# Substitutions in a minibinder against an IS200/IS605 transposase

The starting design is a 79-residue minibinder that lays two helices against an IS200/IS605 family transposase from Prevotellaceae. All structures and outcomes here are computed, and none has been measured.

Target: MSYTQLMYHIVIGTRSHRPVIDQNYERELYSYILSFTKNKNGHLYRVGGMPNHVHLLVGLPSTLTVADFVRMLKISTNNFMKEHQPEFPMFEGWRSEYFAATCSLREKDKIIEYIKNQKTHHAKVCFKDELKQLLEEYGISYNEDYL

Starting design: SEEVEAKVKRMRRLIRSYAKANGFSEEERKNIEQAFDAMAAAFVSGDPSGRDSLLQFGSKLDDGMKMLIEFFLEEVEAD

A model of the two together, with the target as the first chain:
């Protein structure tokens, strides 16, 4: 018997950072992600974002890698948005790259608040700059030209 | 207002969809929708306990329902 708490802050972006997730319909996408996560035996603590990217704070079982979860999430949400073409007419897929970082229980509430406040945050900060800040905060090497 | 009524209607549809996808029975889904409608009407009309009633309602069902209700509150309160 194993006792695990594996919590991740995950960020995925739309292809070319195009702002194609209509804010009038984003909650339909978020509700779908919630159900998807439960189906994978994960626990979604919060989802939110902007028209060009989505943040998740999610707990995953030890039997499911972050890479597999993100891959399946992208496939499933891509199909969902294509089936809902009238609501998401310009969606052309997700970027292949994603951000993921482990989080402690002490960080949980702070990250939930950060995700809740995405609209306010991006009044001043574009997604590329947010991504740079996250990568630097977590000590992840990156090539700025590929952000 | 018409804009707030549209938000209530949209959230009712999301709650119904979520409940169906997550194993709530037809009777449970009916009760959930009726309860949401009553509490949302109270909240929209300015009942001072409306916000907390909605959050408690969501929390008693499951964490996902609580999150959908938080989305609703945030959307209505943003105006």

Binder helix 1 follows the target helix bearing Arg27, Ser31, Leu34 and Lys38. Binder helix 4 meets that helix and the strand from His43 to Val47. Each mutant is made from, and compared with, the baseline: the best design so far.

## Leu14Arg and Glu74Arg

Q: Binder Leu14 rests against target Arg27 and Glu28, and Glu74 pairs with target Arg46. What if both become arginine?

A: Predicted affinity falls sharply, and no reliable pose emerges. Added positive charge probably clashes with the target's arginines.

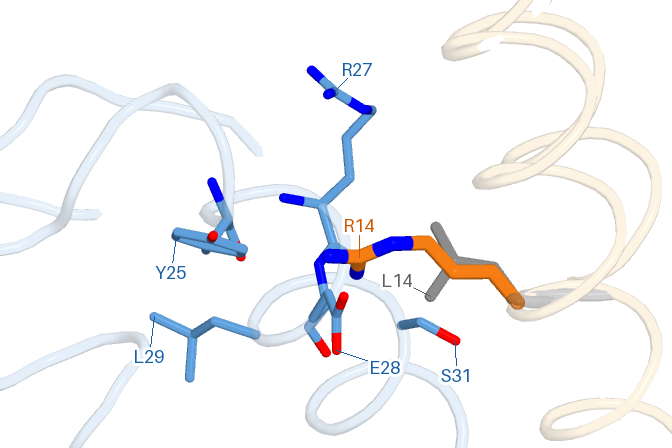
Leu14Arg overlaid on the earlier pose near target Arg27 and Glu28, with the old side chain gray, the new orange and target residues blue. In every panel, a dashed line is a polar contact in that particular model; the text counts only contacts that most of the models share.

## Tyr18Phe and Asn22Tyr

Q: Binder Tyr18 touches target Leu34 and hydrogen-bonds to Lys38, while Asn22 bonds to target Ser35. How do phenylalanine and tyrosine fare?

A: The pair underperforms in silico, leaving the pose uncertain. Losing Tyr18's hydroxyl or enlarging position 22 could be responsible.

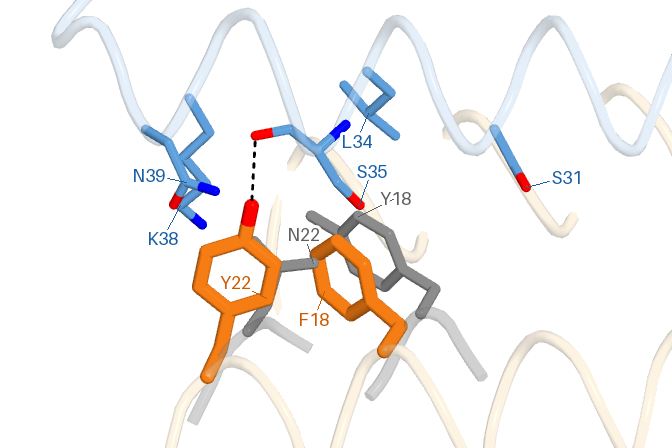
Tyr18Phe and Asn22Tyr beside target Leu34, Ser35 and Lys38.

## Gly64Leu

Q: Binder Gly64 grazes target Leu34. What does leucine do here?

A: It is predicted to be very harmful, with no dependable placement. The helices likely approach too closely to admit it.

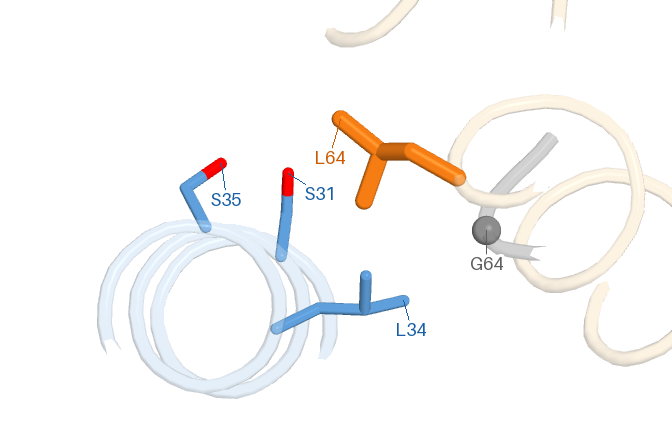
Gly64Leu near target Ser31, Leu34 and Ser35.

## Leu14Asn and Glu75Asp

Q: Binder Leu14 lies against target Arg27 and Glu28, and Glu75 forms a salt bridge with Arg27. What follows from asparagine and aspartate?

A: Predicted affinity rises, making this the baseline. Asn14 contacts target Glu28 and Ser31, Asp75 keeps the bridge, and binder Glu74 also pairs with Arg27. Either the polar amide or the shorter acid may suit this charged patch.

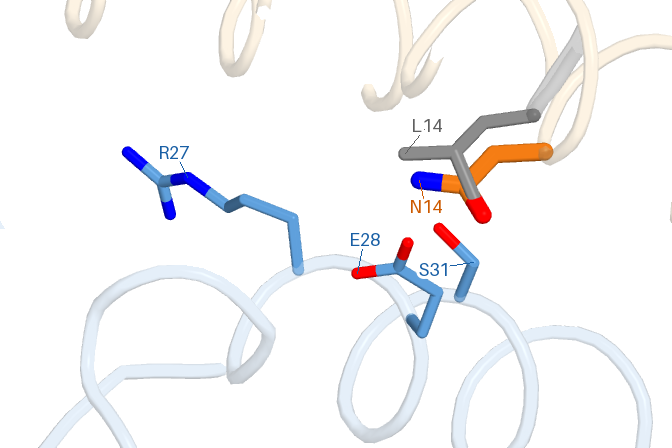
Leu14Asn beside target Arg27, Glu28 and Ser31.

## Asn14Asp and Ala21Met

Q: Binder Asn14 meets target Glu28 and Ser31, while Ala21 brushes Ser35. How do aspartate and methionine compare?

A: The mutant is predicted to bind far more weakly and cannot be placed reliably. Asp14 may repel Glu28, and Met21 may lack room.

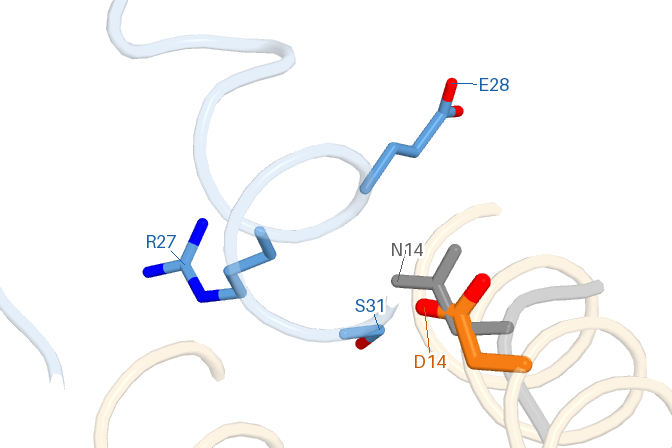
Asn14Asp near target Glu28 and Ser31.

## Met67Gln

Q: Binder Met67 lies across target Leu34, Leu44 and Tyr45. What happens with glutamine?

A: The substitution is predicted to be deleterious. Gln67 hydrogen-bonds to the backbone of target Leu44 and Val47, but binder Asp75 loses its packing against Arg27. In this setting, the new bonds may not repay the lost nonpolar contact.

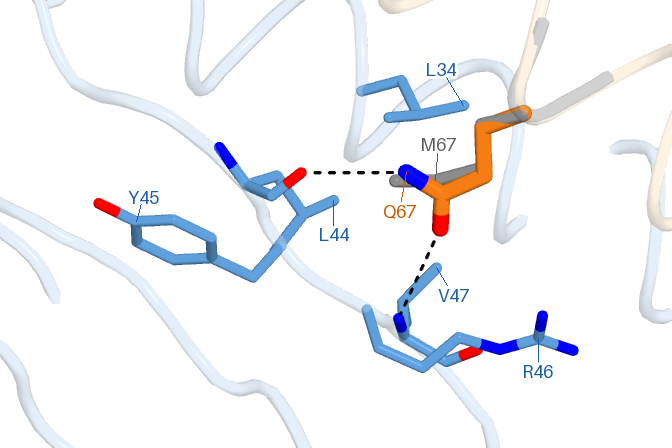
Met67Gln beside target Leu34 and the Leu44–Val47 strand.

## Asn14Ala and Phe71Trp

Q: Binder Asn14 touches target Glu28 and Ser31, and Phe71 nestles among target Arg27, Tyr30, Arg46 and Val47. What do alanine and tryptophan bring?

A: Together they are predicted to be neutral, so the baseline stands. Ala14 touches Arg27 and Trp71 reaches target Leu34 and Leu44, while binder Met67 loses Leu44 and Tyr45. Gains and losses plausibly cancel.

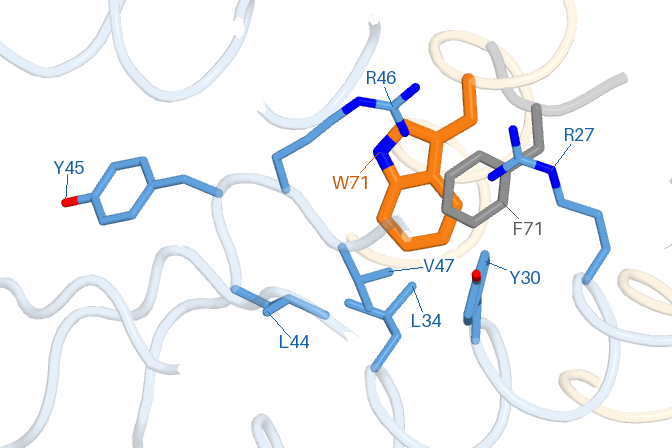
Phe71Trp among target Tyr30, Leu34, Leu44 and Val47.

## Arg10Pro

Q: Binder Arg10, in helix 1, hydrogen-bonds to the backbone of target Asn24. What does proline do?

A: It is predicted to be beneficial and joins the baseline. Pro10 makes no lasting contact with the target, so the contacts leave this gain unexplained.

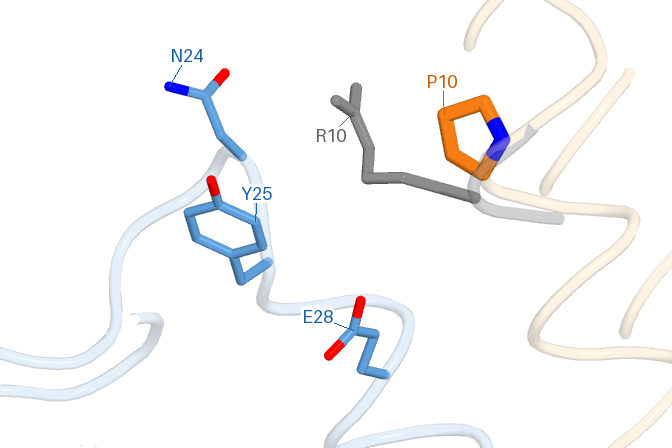
Arg10Pro near target Asn24, Tyr25 and Glu28.

## Asn14Ala, Ala21Leu and Glu74Lys

Q: Binder Asn14 contacts target Glu28 and Ser31, Ala21 skims Ser35, and Glu74 bridges Arg27 and Arg46. What if they become alanine, leucine and lysine?

A: Predicted affinity drops steeply. The binder shifts, bringing Ala14 to target Arg27, Leu21 to Tyr32 and Lys74 to Lys116. Since Ala14 appeared in a neutral mutant, bulk at 21 and charge reversal at 74 are likelier causes.

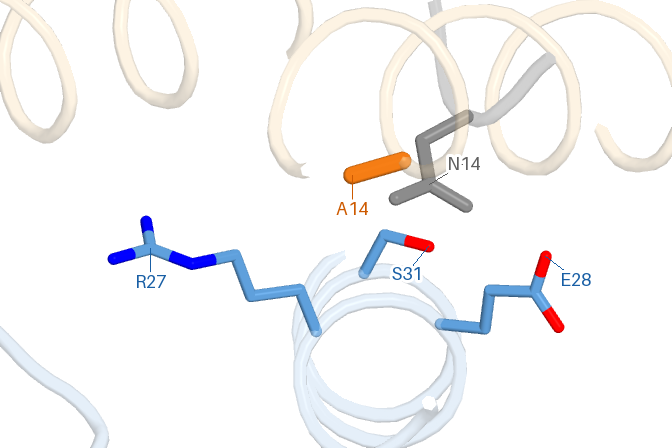
Asn14Ala near target Arg27, Glu28 and Ser31.

## Met11Trp, Asn22Ser and Met67Gln

Q: Binder Met11 has no regular partner, Asn22 touches target Ser35 and Lys38, and Met67 rests on target Leu44 and Tyr45. How do tryptophan, serine and glutamine perform?

A: They outperform in silico and all enter the baseline. Trp11 leans on target Arg27, Ser22 retains Lys38, and Gln67 bonds to the backbone of Leu44, Tyr45 and Val47. Binder Asn14 gains a hydrogen bond to Glu28, and Ala21 settles against Ser35. Gln67 alone underperformed earlier, so its value may depend on the surrounding substitutions.

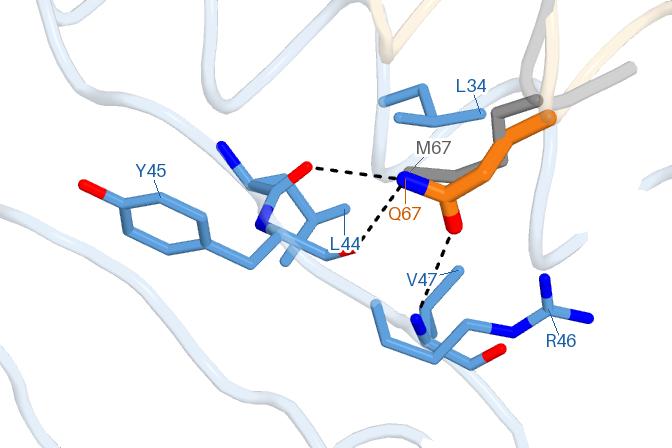
Met67Gln alongside target Leu44, Tyr45, Arg46 and Val47.

## Ala21Gln and Phe71Ile

Q: Binder Ala21 sits against target Ser35 and Lys38, and Phe71 against target Arg27, Tyr30, Leu34 and Val47. What about glutamine and isoleucine?

A: The pair is predicted to be strongly deleterious, with no trustworthy pose. Gln21 may crowd the target helix, while Ile71 probably covers less surface than a ring.

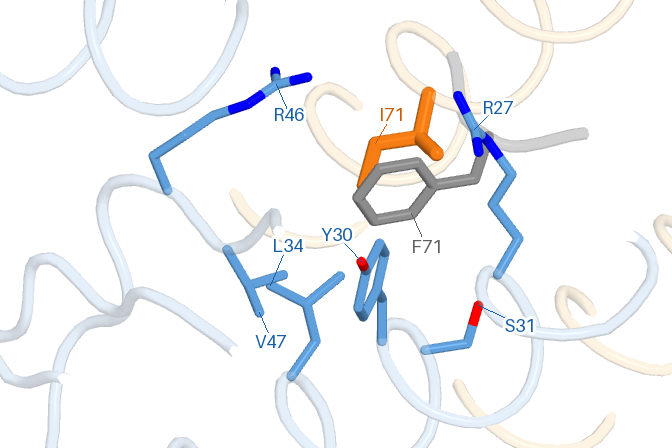
Phe71Ile among target Arg27, Tyr30, Leu34 and Val47.

## Ser22Ala, Asp62Asn and Gln67Asn

Q: Binder Ser22 touches target Lys38, loop residue Asp62 just reaches it, and Gln67 bonds along the target strand. What changes with alanine and two asparagines?

A: The mutant is predicted to bind more weakly. Ala22 still meets Lys38, but Asn62 loses touch, and Asn67 keeps its backbone bond only to Tyr45. Shorter reach at 67 or lost charge at 62 could explain it.

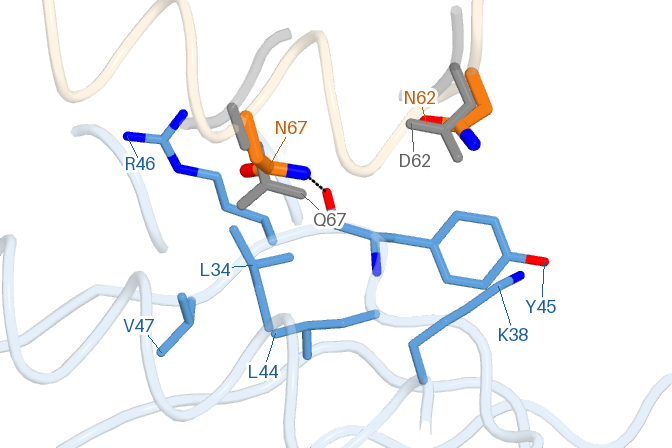
Gln67Asn and Asp62Asn near target Lys38 and the Leu44–Val47 strand.

## Gln67Asp, Leu68Lys and Asp75Lys

Q: Binder Gln67 bonds to the target strand, Leu68 covers target Ser31 and Leu34, and Asp75 pairs with Arg27. What do aspartate and two lysines do?

A: Predicted affinity plunges, and the pose is unresolved. Asp67 cannot donate side-chain hydrogen bonds, Lys68 would bring charge to a nonpolar contact, and Lys75 may repel Arg27.

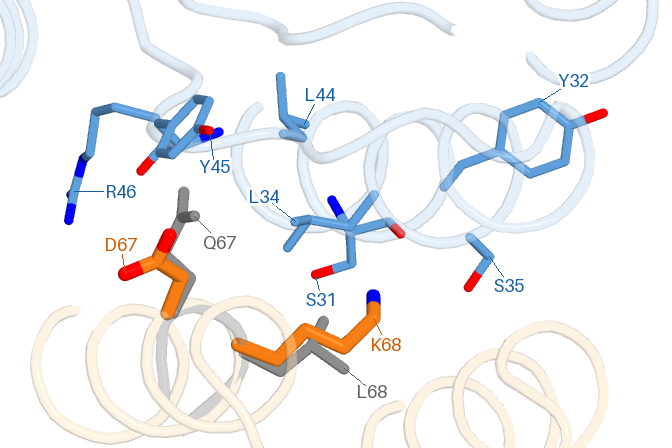
Gln67Asp and Leu68Lys overlaid on the earlier pose near target Ser31, Leu34 and Tyr45.

## Arg16His and Ala78Arg

Q: Binder Arg16 lacks a consistent partner, and Ala78, ending helix 4, grazes target Arg27. How do histidine and arginine fare?

A: They are predicted to be helpful, and both are carried forward. His16 stays clear of the target, while Arg78 hydrogen-bonds to the side chain and backbone of target Asn24. Those bonds may outweigh the nearby like charge of Arg27, though His16 could also contribute.

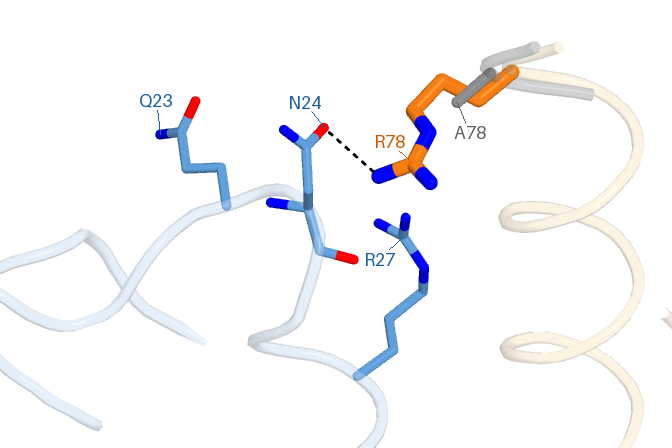
Ala78Arg beside target Gln23, Asn24 and Arg27.

## Tyr18Ile, Leu68Arg and Asp75Glu

Q: Binder Tyr18 contacts target Leu34, Ser35 and Lys38, Leu68 touches Ser31 and Leu34, and Asp75 pairs with Arg27. What follows from isoleucine, arginine and glutamate?

A: The mutant underperforms badly in silico and finds no convincing pose. Glu75 made its salt bridge in the starting design, so suspicion falls on the lost ring at 18 and the charge at 68.

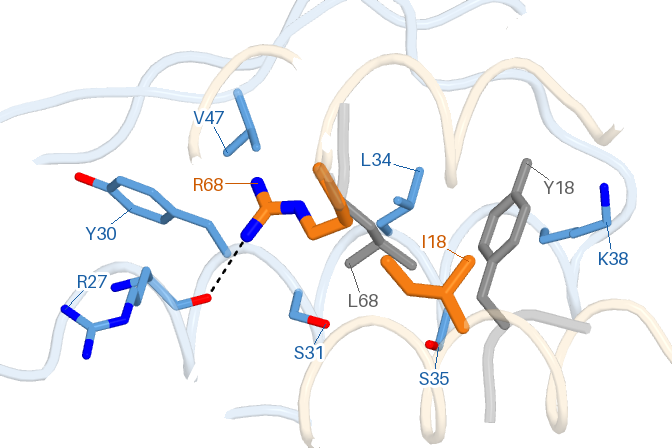
Leu68Arg and Tyr18Ile near target Ser31, Leu34 and Lys38.

## Trp11Tyr, Arg13Gln and Glu74Pro

Q: Binder Trp11 leans on target Arg27, Arg13 has no stable contact, and Glu74 lightly touches target Arg27 and Arg46. What about tyrosine, glutamine and proline?

A: The combination is predicted to be very harmful. None of the new residues holds a target contact, and binder Asn14 loses its bond to Glu28. Proline may distort helix 4, and tyrosine may fall short of Arg27.

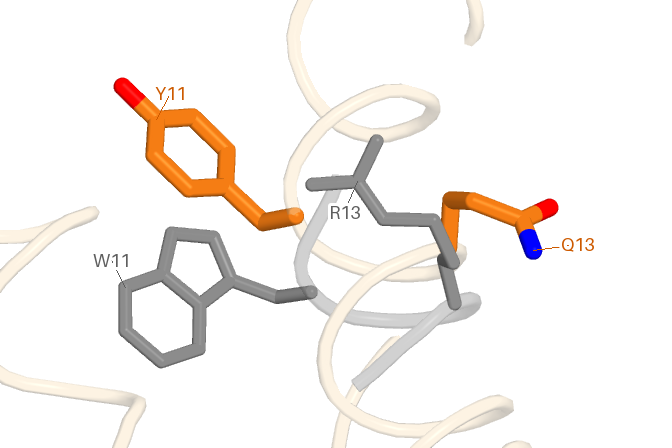
Trp11Tyr and Arg13Gln, with the old binder overlaid on the new pose and no target residue near enough to draw.

## Ser17Asn

Q: Binder Ser17 brushes target Ser35. What does asparagine change?

A: It is predicted to be harmless but no improvement, so serine stays. Asn17 makes the same glancing contact, suggesting a peripheral position.

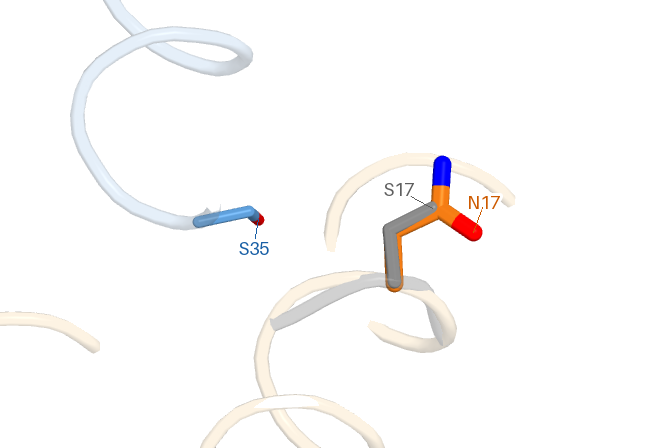
Ser17Asn near target Ser35.

## What the target wants

The best design carries Arg10Pro, Met11Trp, Leu14Asn, Arg16His, Asn22Ser, Met67Gln, Glu75Asp and Ala78Arg. It far outperforms the start in silico, with a confidently modelled interface.

Final design: SEEVEAKVKPWRRNIHSYAKASGFSEEERKNIEQAFDAMAAAFVSGDPSGRDSLLQFGSKLDDGMKQLIEFFLEDVERD

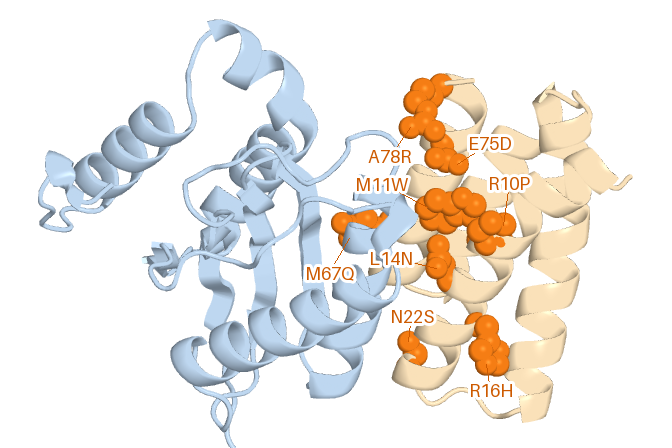
The final complex, with the target pale blue, the binder pale orange and side chains that differ from the start as orange spheres.

The predictions favor a nonpolar core around target Leu34, formed by binder Tyr18, Leu68 and an aromatic ring at 71. Beside it, binder Gln67 has the length to bond along the target strand's backbone, although it helped only in combination. Helix 1 does best with tryptophan at 11 against target Arg27, a small uncharged residue at 14 and a short side chain at 22.

Around the rim, the predictions favor acids at binder positions 62, 70 and 75, facing target Lys38, Arg46 and Arg27 respectively, with Arg78 reaching target Asn24. They disfavor bulk at binder positions 21 and 64, charge at 14 and 68, positive residues at 74 and 75, and proline at 74. Of these warnings, only the one at 64 rests on an isolated substitution.